# Fitting a minibinder to the surface of M1425_2629

How does a small protein grip a surface where acidic side chains sit beside tyrosines and a valine? Charged groups need partners to replace the water they lose, while nonpolar ones favor close cover. This is the problem posed by a patch of strands and loops on UPF0248 protein M1425_2629 from Saccharolobus islandicus.

Target: MKIKDAVNMIRWKYREKIDDYVVIIIDRLTENGLKEISFSEIDDVDNNYLYLKSEENTVIPLHRVLMIKRKSDNALIWKR

Starting 82-residue minibinder: HLSPKEKRAKNKKVFRKIHKKIQKLLNKVKKGGIKESEKKIVKKIKKKAFKKFPDVRNDKFVEKQMIKMIEDEVEHFLEQNQ

Predicted structure:
């Protein structure tokens, strides 16, 4: 399953529990090189970018997304 | 006077146009043979992108995002074509 489809499936199926899902991305500014982004921050996704709800509308290239996890049980939902 | 939601929608449209332009420019680099360093390719693409989208300079956030998009897309392009 492609990352775009996984993101859209989670946003649609788990809308009422969306705060329980996170995207893990590559981030060179963190100690371990990874950053967690809550699904509640996701505004949209297309074939190339993840768009965040921040007032600045931060864009994240999909190729930087490594995995999607569920916080409540630490389940691995999707992996690159 | 745009709401945060309306501003995000406007910026998303601009970012999609910027992405399409970057990809067209990278395709030309691919067809011409990759003979330049990553830094030189980024510099060339930045120049052409600012010429195509001059209004980007009026919004520091959009300008910063365009530069990030160029850098990321060039880096990714080179990883996939070498």
């Amino acid at each position: 399953m492609k990352i775009k489809d996984a993101v859209n499936m989670i946003r649609w199926k788990y809308r009422e529990k969306i705060d329980d899902y996170v995207v893990i991305i590559i981030d060179r500014l963190t100690e371990n090189g990874l950053k967690e982004i809550s699904f509640s921050e996701i505004d949209d996704v297309d074939n190339n970018y993840l768009y965040l709800k921040s007032e600045e509308n931060t864009v994240i290239p999909l190729h930087r997304v490594l995995m999607i996890k569920r916080k409540s049980d630490n389940a691995l939902i999707w992996k690159r | 006077h745009l709401s945060p939601k309306e501003k995000r929608a406007k910026n998303k449209k601009v970012f999609r146009k910027i992405h399409k332009k970057i990809q067209k420019l990278l395709n030309k680099v691919k067809k011409g043979g990759i003979k330049e360093s990553e830094k030189k390719i980024v510099k060339k693409i930045k120049k052409k992108a600012f010429k195509k989208f001059p209004d980007v300079r009026n919004d520091k956030f959009v300008e910063k995002q365009m530069i990030k998009m160029i850098e990321d897309e060039v880096e990714h392009f080179l990883e996939q074509n070498q």

The binder meets the target with helices 1 and 4. Each candidate makes one swap in the parent, the best design so far. All structures and outcomes here come from computational prediction, and none from measurement.

## R to D at position 8

What happens if this charge on binder helix 1 is reversed?

Result: The swap is expected to hurt badly. In the parent, R8 forms a salt bridge with target D43 and lies against target K53 and N57. With aspartate, the binder cannot be placed reliably, so repulsion from D43 is only a plausible explanation.

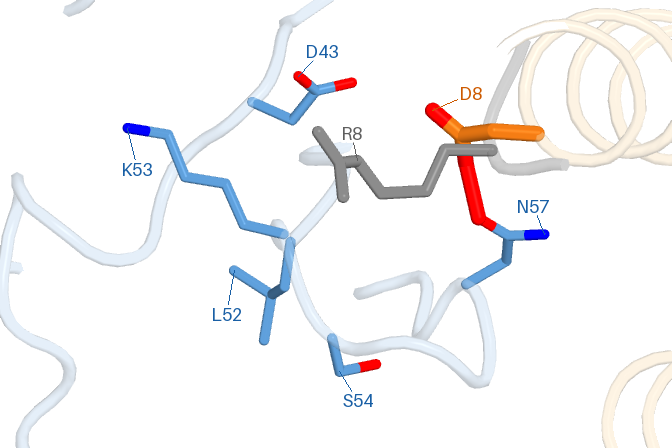
R to D at position 8, with the old side chain gray, the new one orange, and target residues including D43, K53 and N57 blue. Throughout, dashed lines are the polar contacts of just the one model drawn; only those that persist from model to model count as bonds in the text.

## R to M at position 8

How does a long, uncharged side chain fare here?

Result: Methionine is predicted to diminish binding. It still rests against target K53 but gives up D43 and N57. Binder K12 picks up a salt bridge to D43, apparently without making up the loss.

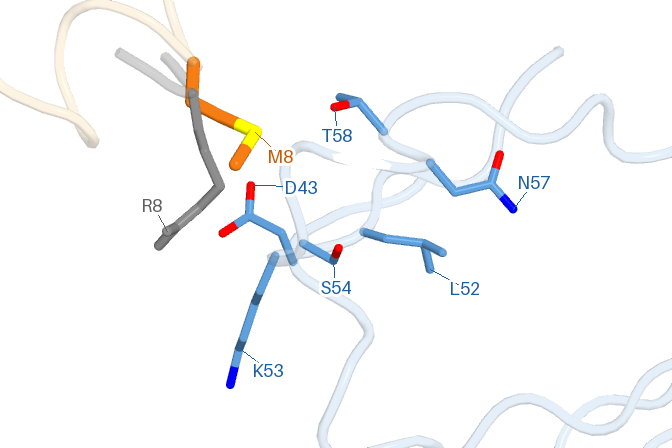
R to M at position 8, near target D43, K53 and N57.

## R to Y at position 16

What does an aromatic ring do farther along helix 1?

Result: This candidate is expected to hurt. R16 pairs with target D44 and D46, whereas the neutral tyrosine only grazes D46. Contacts also shift elsewhere, but the missing charge pairing is the likeliest cause.

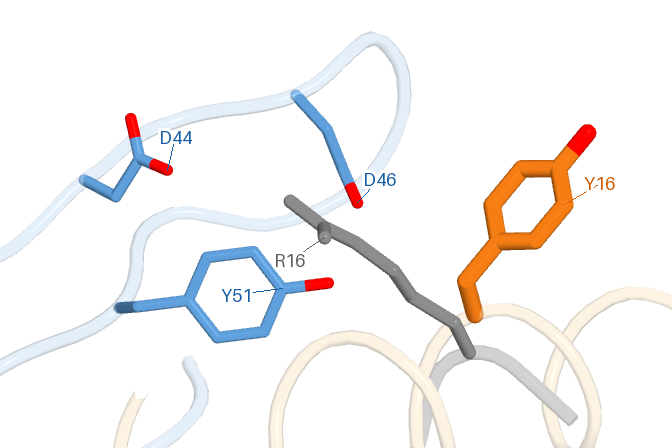
R to Y at position 16, near target D44, D46 and Y51.

## R to K at position 16

Can one positive residue stand in for another?

Result: On this parent, lysine is predicted to diminish binding. It brushes target D46 and Y51 without arginine's salt bridges, although binder H76 gains a hydrogen bond to target H63. Its shorter reach may make the acids harder to span.

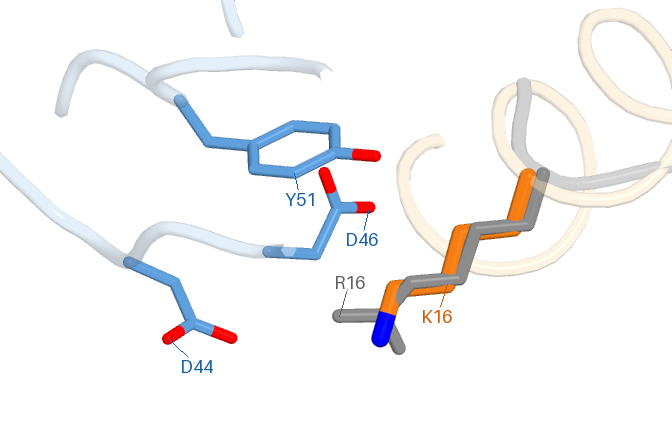
R to K at position 16, near target D44, D46 and Y51.

## R to L at position 8

How does a branched hydrocarbon compare with arginine?

Result: Leucine is predicted to diminish binding sharply. No dependable arrangement of the complex emerges, leaving no new contacts to inspect. Chemically, leucine has no way to reproduce the salt bridge to target D43.

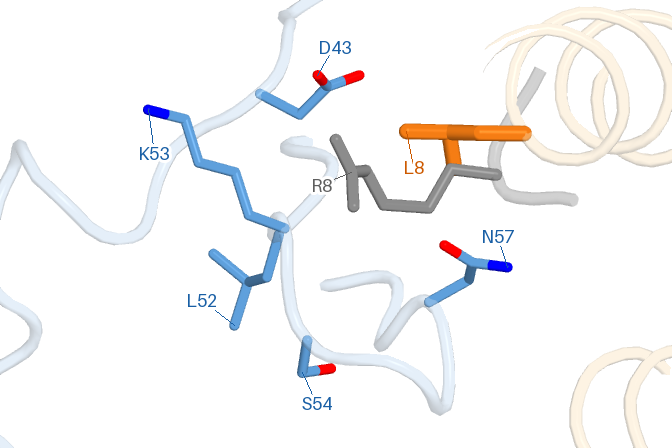
R to L at position 8, near target D43, K53 and N57.

## R to F at position 16

What about a ring without tyrosine's hydroxyl?

Result: Phenylalanine is expected to hurt. The salt bridges to target D44 and D46 give way to a glancing touch on D46. Binder K68 gains a hydrogen bond to target N57, but a nonpolar ring seems a poor partner for the acids.

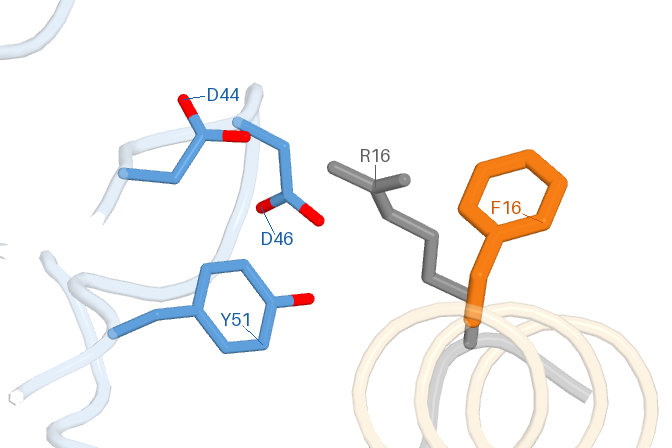
R to F at position 16, near target D44, D46 and Y51.

## F to L at position 61

Over on binder helix 4, what follows from a smaller nonpolar side chain?

Result: The swap is predicted to boost binding, and this candidate becomes the parent. F61 lies along target loop residues E56, N57 and T58, while L61 settles against E55. New hydrogen bonds link binder H19 to target Y49 and binder Q65 to the backbone of target V59, suggesting that the binder seats better overall.

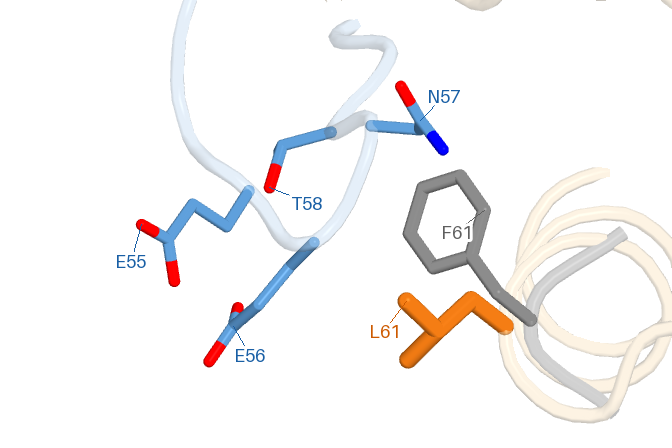
F to L at position 61, near target E55, E56, N57 and T58.

## E to V at position 73

Does it matter if this helix 4 acid becomes nonpolar?

Result: Predicted binding is about the same, and the parent keeps E73. Glutamate's hydrogen bond to target Y49 dwindles to a faint contact with valine, so that bond may contribute little on balance.

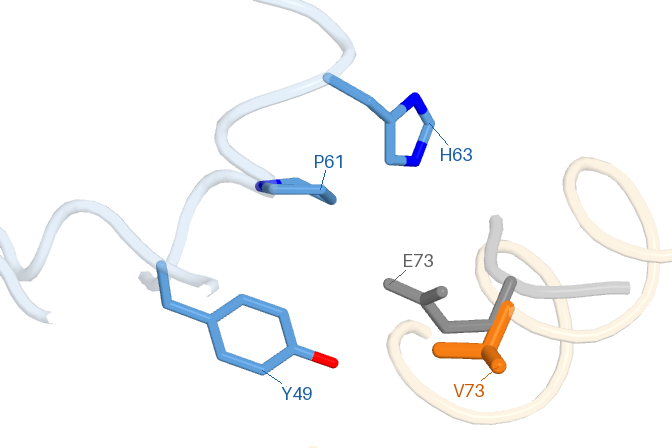
E to V at position 73, near target Y49, P61 and H63.

## H to W at position 19

How does a larger ring sit at this spot on helix 1?

Result: Tryptophan is expected to hurt. Like histidine, it leans on target N48 and Y49, but the hydrogen bond to Y49 disappears. Extra bulk apparently does not replace that polar link.

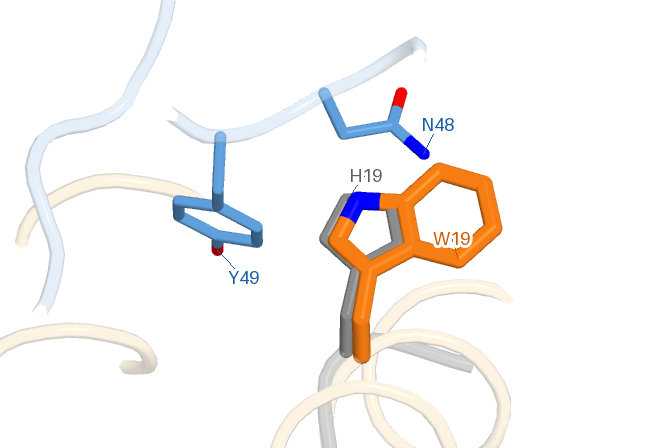
H to W at position 19, near target N48 and Y49.

## R to K at position 8

What if position 8 changes shape but keeps its charge?

Result: The candidate is predicted to diminish binding. K8 hydrogen-bonds to the backbone of target K53 instead of pairing with target D43, which binder K12 takes up. Charge alone seems insufficient, and arginine's broad, flat tip may matter too.

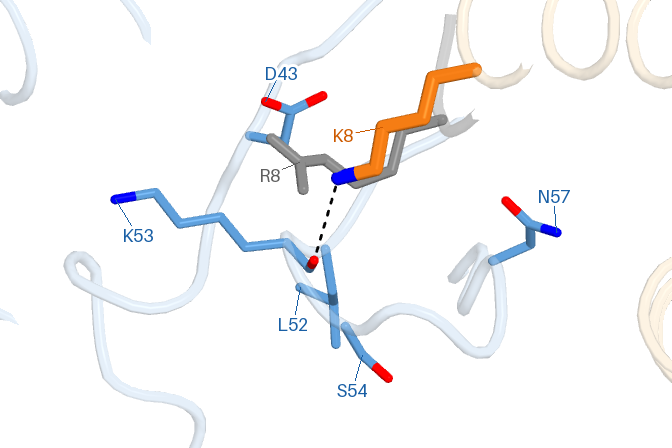
R to K at position 8, near target D43, K53 and N57.

## E to Y at position 75

What comes of trading an acid on helix 4 for a ring?

Result: Little change is expected, so E75 stays. In the parent it forms salt bridges with target R28 and R64, while tyrosine merely skims R28. The contacts do not explain why the loss is tolerated.

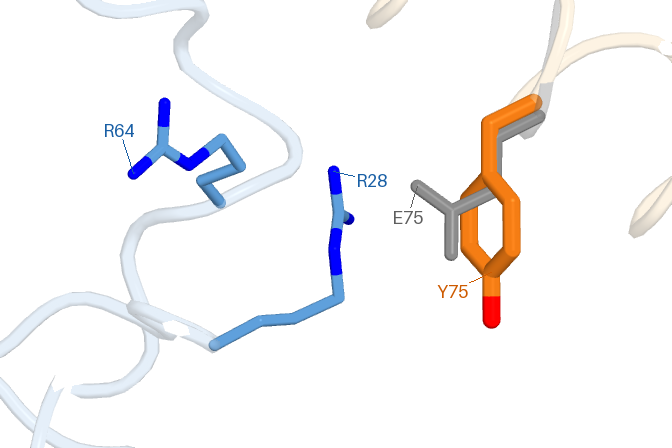
E to Y at position 75, near target R28 and R64.

## F to M at position 15

How does a flexible chain compare with this helix 1 ring?

Result: Methionine is expected to hurt. F15 nestles against Y51 and V59 on the target's strands, and M15 hardly reaches either. A broad, rigid ring probably covers this nonpolar patch better.

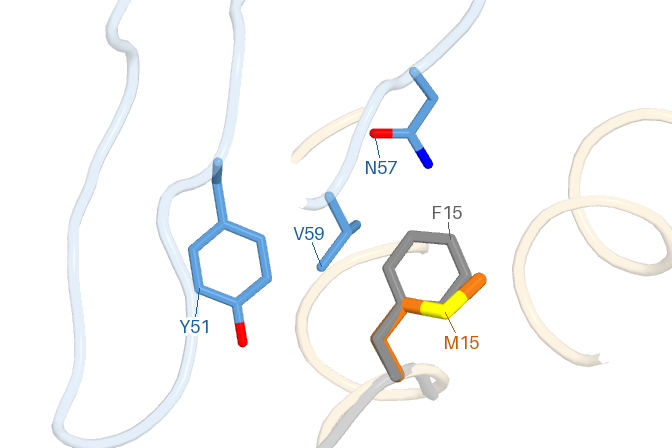
F to M at position 15, near target Y51, N57 and V59.

## R to I at position 8

What does a side chain that branches near the backbone do?

Result: Isoleucine is predicted to diminish binding greatly. It loses arginine's salt bridge to target D43 and its contact with target K53, retaining only a trace of contact with D43. Binder K12 again pairs with that acid without rescuing the design.

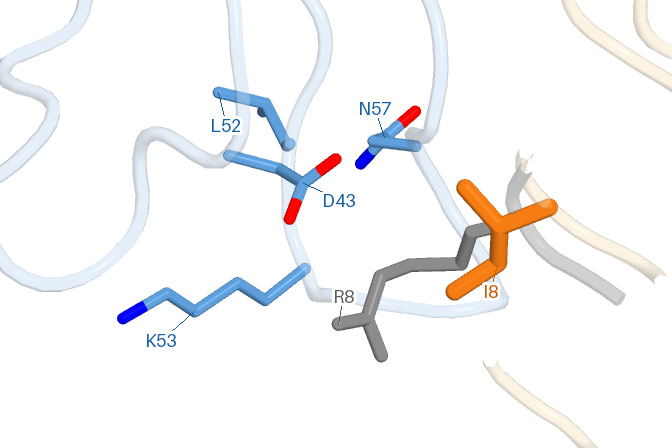
R to I at position 8, near target D43, K53 and N57.

## H to T at position 76

How does a small polar residue fare late in helix 4?

Result: This swap is expected to hurt severely. H76 rests against target H63, which the shorter threonine scarcely meets. Binder H19 also loses its hydrogen bond to target Y49, hinting that H76 helps position the wider interface.

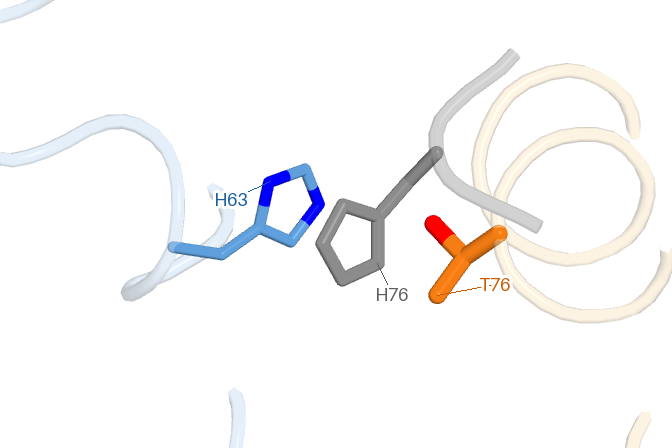
H to T at position 76, near target H63.

## R to K at position 16, with L61 present

What does this swap do now that the parent carries L61?

Result: Predicted binding is essentially unchanged, and R16 is retained. Lysine gives up the salt bridges to target D44 and D46 but now sits more fully against D46. That contact may soften the loss, and the comparison shows that a swap's effect can depend on its parent.

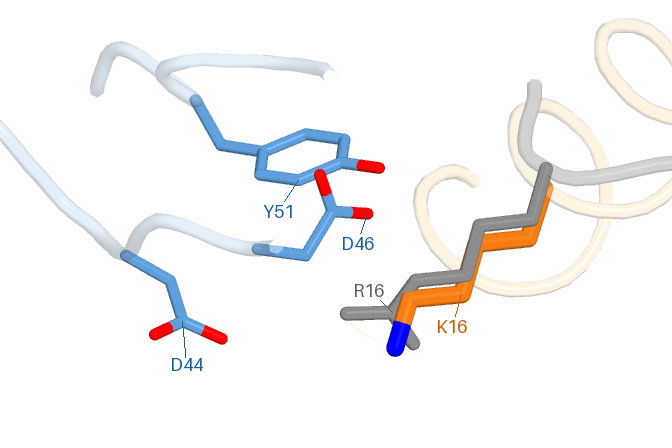
R to K at position 16, near target D44, D46 and Y51.

## H to Y at position 19

What about a ring bearing a hydroxyl?

Result: Tyrosine is expected neither to help nor to hurt, and H19 remains. Y19 stays against target N48 and Y49, hydrogen-bonding to N48 instead of Y49. Set beside tryptophan, this suggests that the site favors a ring that also makes a polar link.

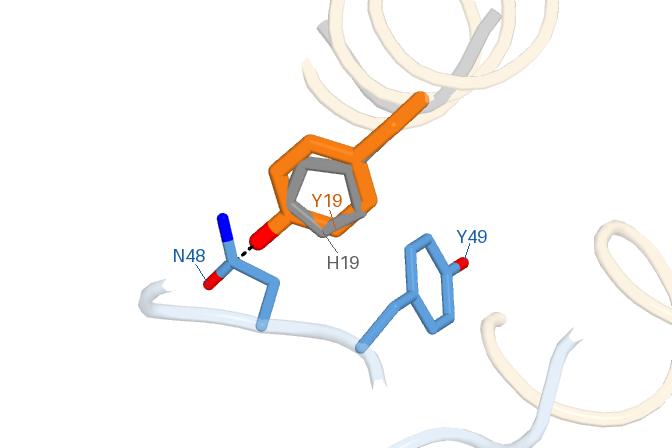
H to Y at position 19, near target N48 and Y49.

## N to E at position 11

What happens when helix 1 gains an acid?

Result: Glutamate is predicted to diminish binding. N11 has no lasting target contact, and E11 adds a hydrogen bond to target N57. However, binder R8 shifts toward target L52 and N57, losing its snug fit against D43 and K53. Disturbing this neighbor may cost more than the new bond earns.

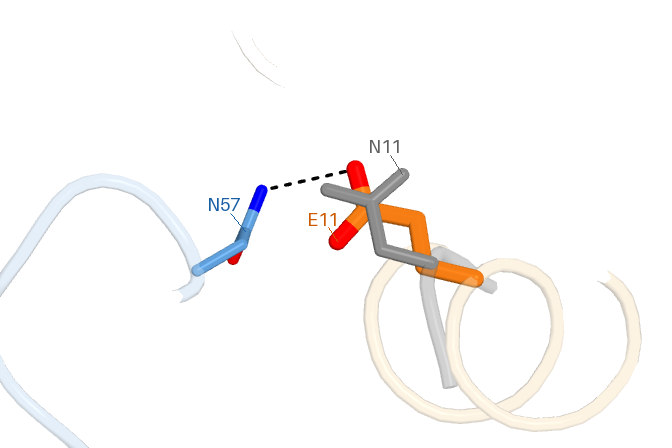
N to E at position 11, near target N57.

## L to H at position 61

How does a polar ring compare with leucine beside the target loop?

Result: Histidine is expected to help, and it is carried forward. It keeps leucine's contact with target E55, adds contact with T58, and hydrogen-bonds to T58 and the E55 backbone. Binder Q65 also bonds to the T58 backbone, and binder E79 pairs with target R28. Histidine plausibly satisfies polar loop groups that leucine and phenylalanine cannot.

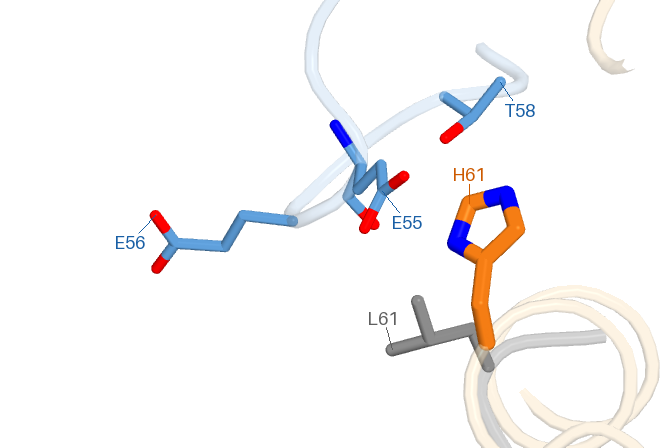
L to H at position 61, near target E55, E56 and T58.

## K to R at position 12

What does exchanging one base for another do here on helix 1?

Result: Arginine is predicted to boost binding, making this candidate the parent. R12 preserves lysine's salt bridge to target D44 and its fit against D44 and Y51, and adds a bridge to target D43. Its wider charged group likely suits the adjacent acids.

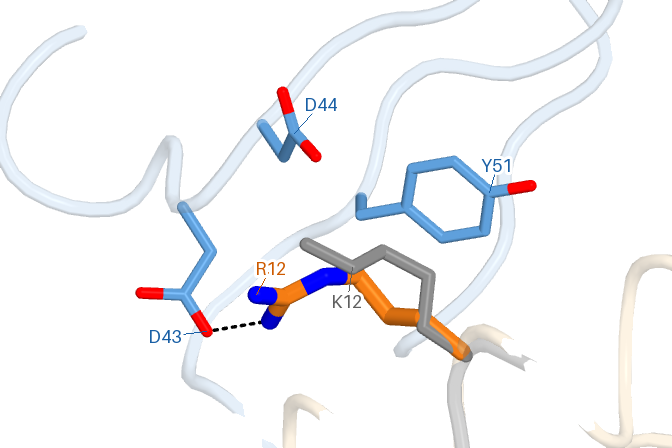
K to R at position 12, near target D43, D44 and Y51.

## The resulting design

The best design carries K to R at position 12 and F to H at position 61, the latter by way of leucine. Together, these swaps are predicted to boost binding greatly over the start.

Final sequence: HLSPKEKRAKNRKVFRKIHKKIQKLLNKVKKGGIKESEKKIVKKIKKKAFKKFPDVRNDKHVEKQMIKMIEDEVEHFLEQNQ

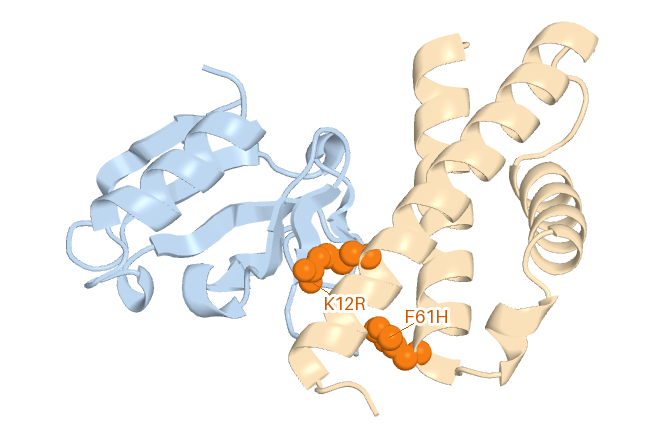
The whole final complex, with the target pale blue, the binder pale orange, and the changed side chains R12 and H61 as orange spheres.

## What this target wants

On binder helix 1, the predictions favor arginines at positions 8, 12 and 16, facing target D43, D44 and D46. Position 8 is especially strict, since every replacement tried fares worse, while position 16 tolerates lysine in one parent only. Nearby, they favor phenylalanine at 15 over target Y51 and V59, and a hydrogen-bonding ring, histidine or tyrosine, at 19.

On helix 4, they favor histidine at 61 to engage the target's polar loop, and histidine at 76 against target H63. Binder positions 73 and 75 each tolerate the one swap tried. Binder Q65, K68, M69 and D72 also contact the target, but their preferences are untested.

The changes expected to hurt, and so to avoid, are removing positive charge opposite the target's acids, adding an acid at binder position 11, placing tryptophan at 19, and giving up the rings at 15 or 76.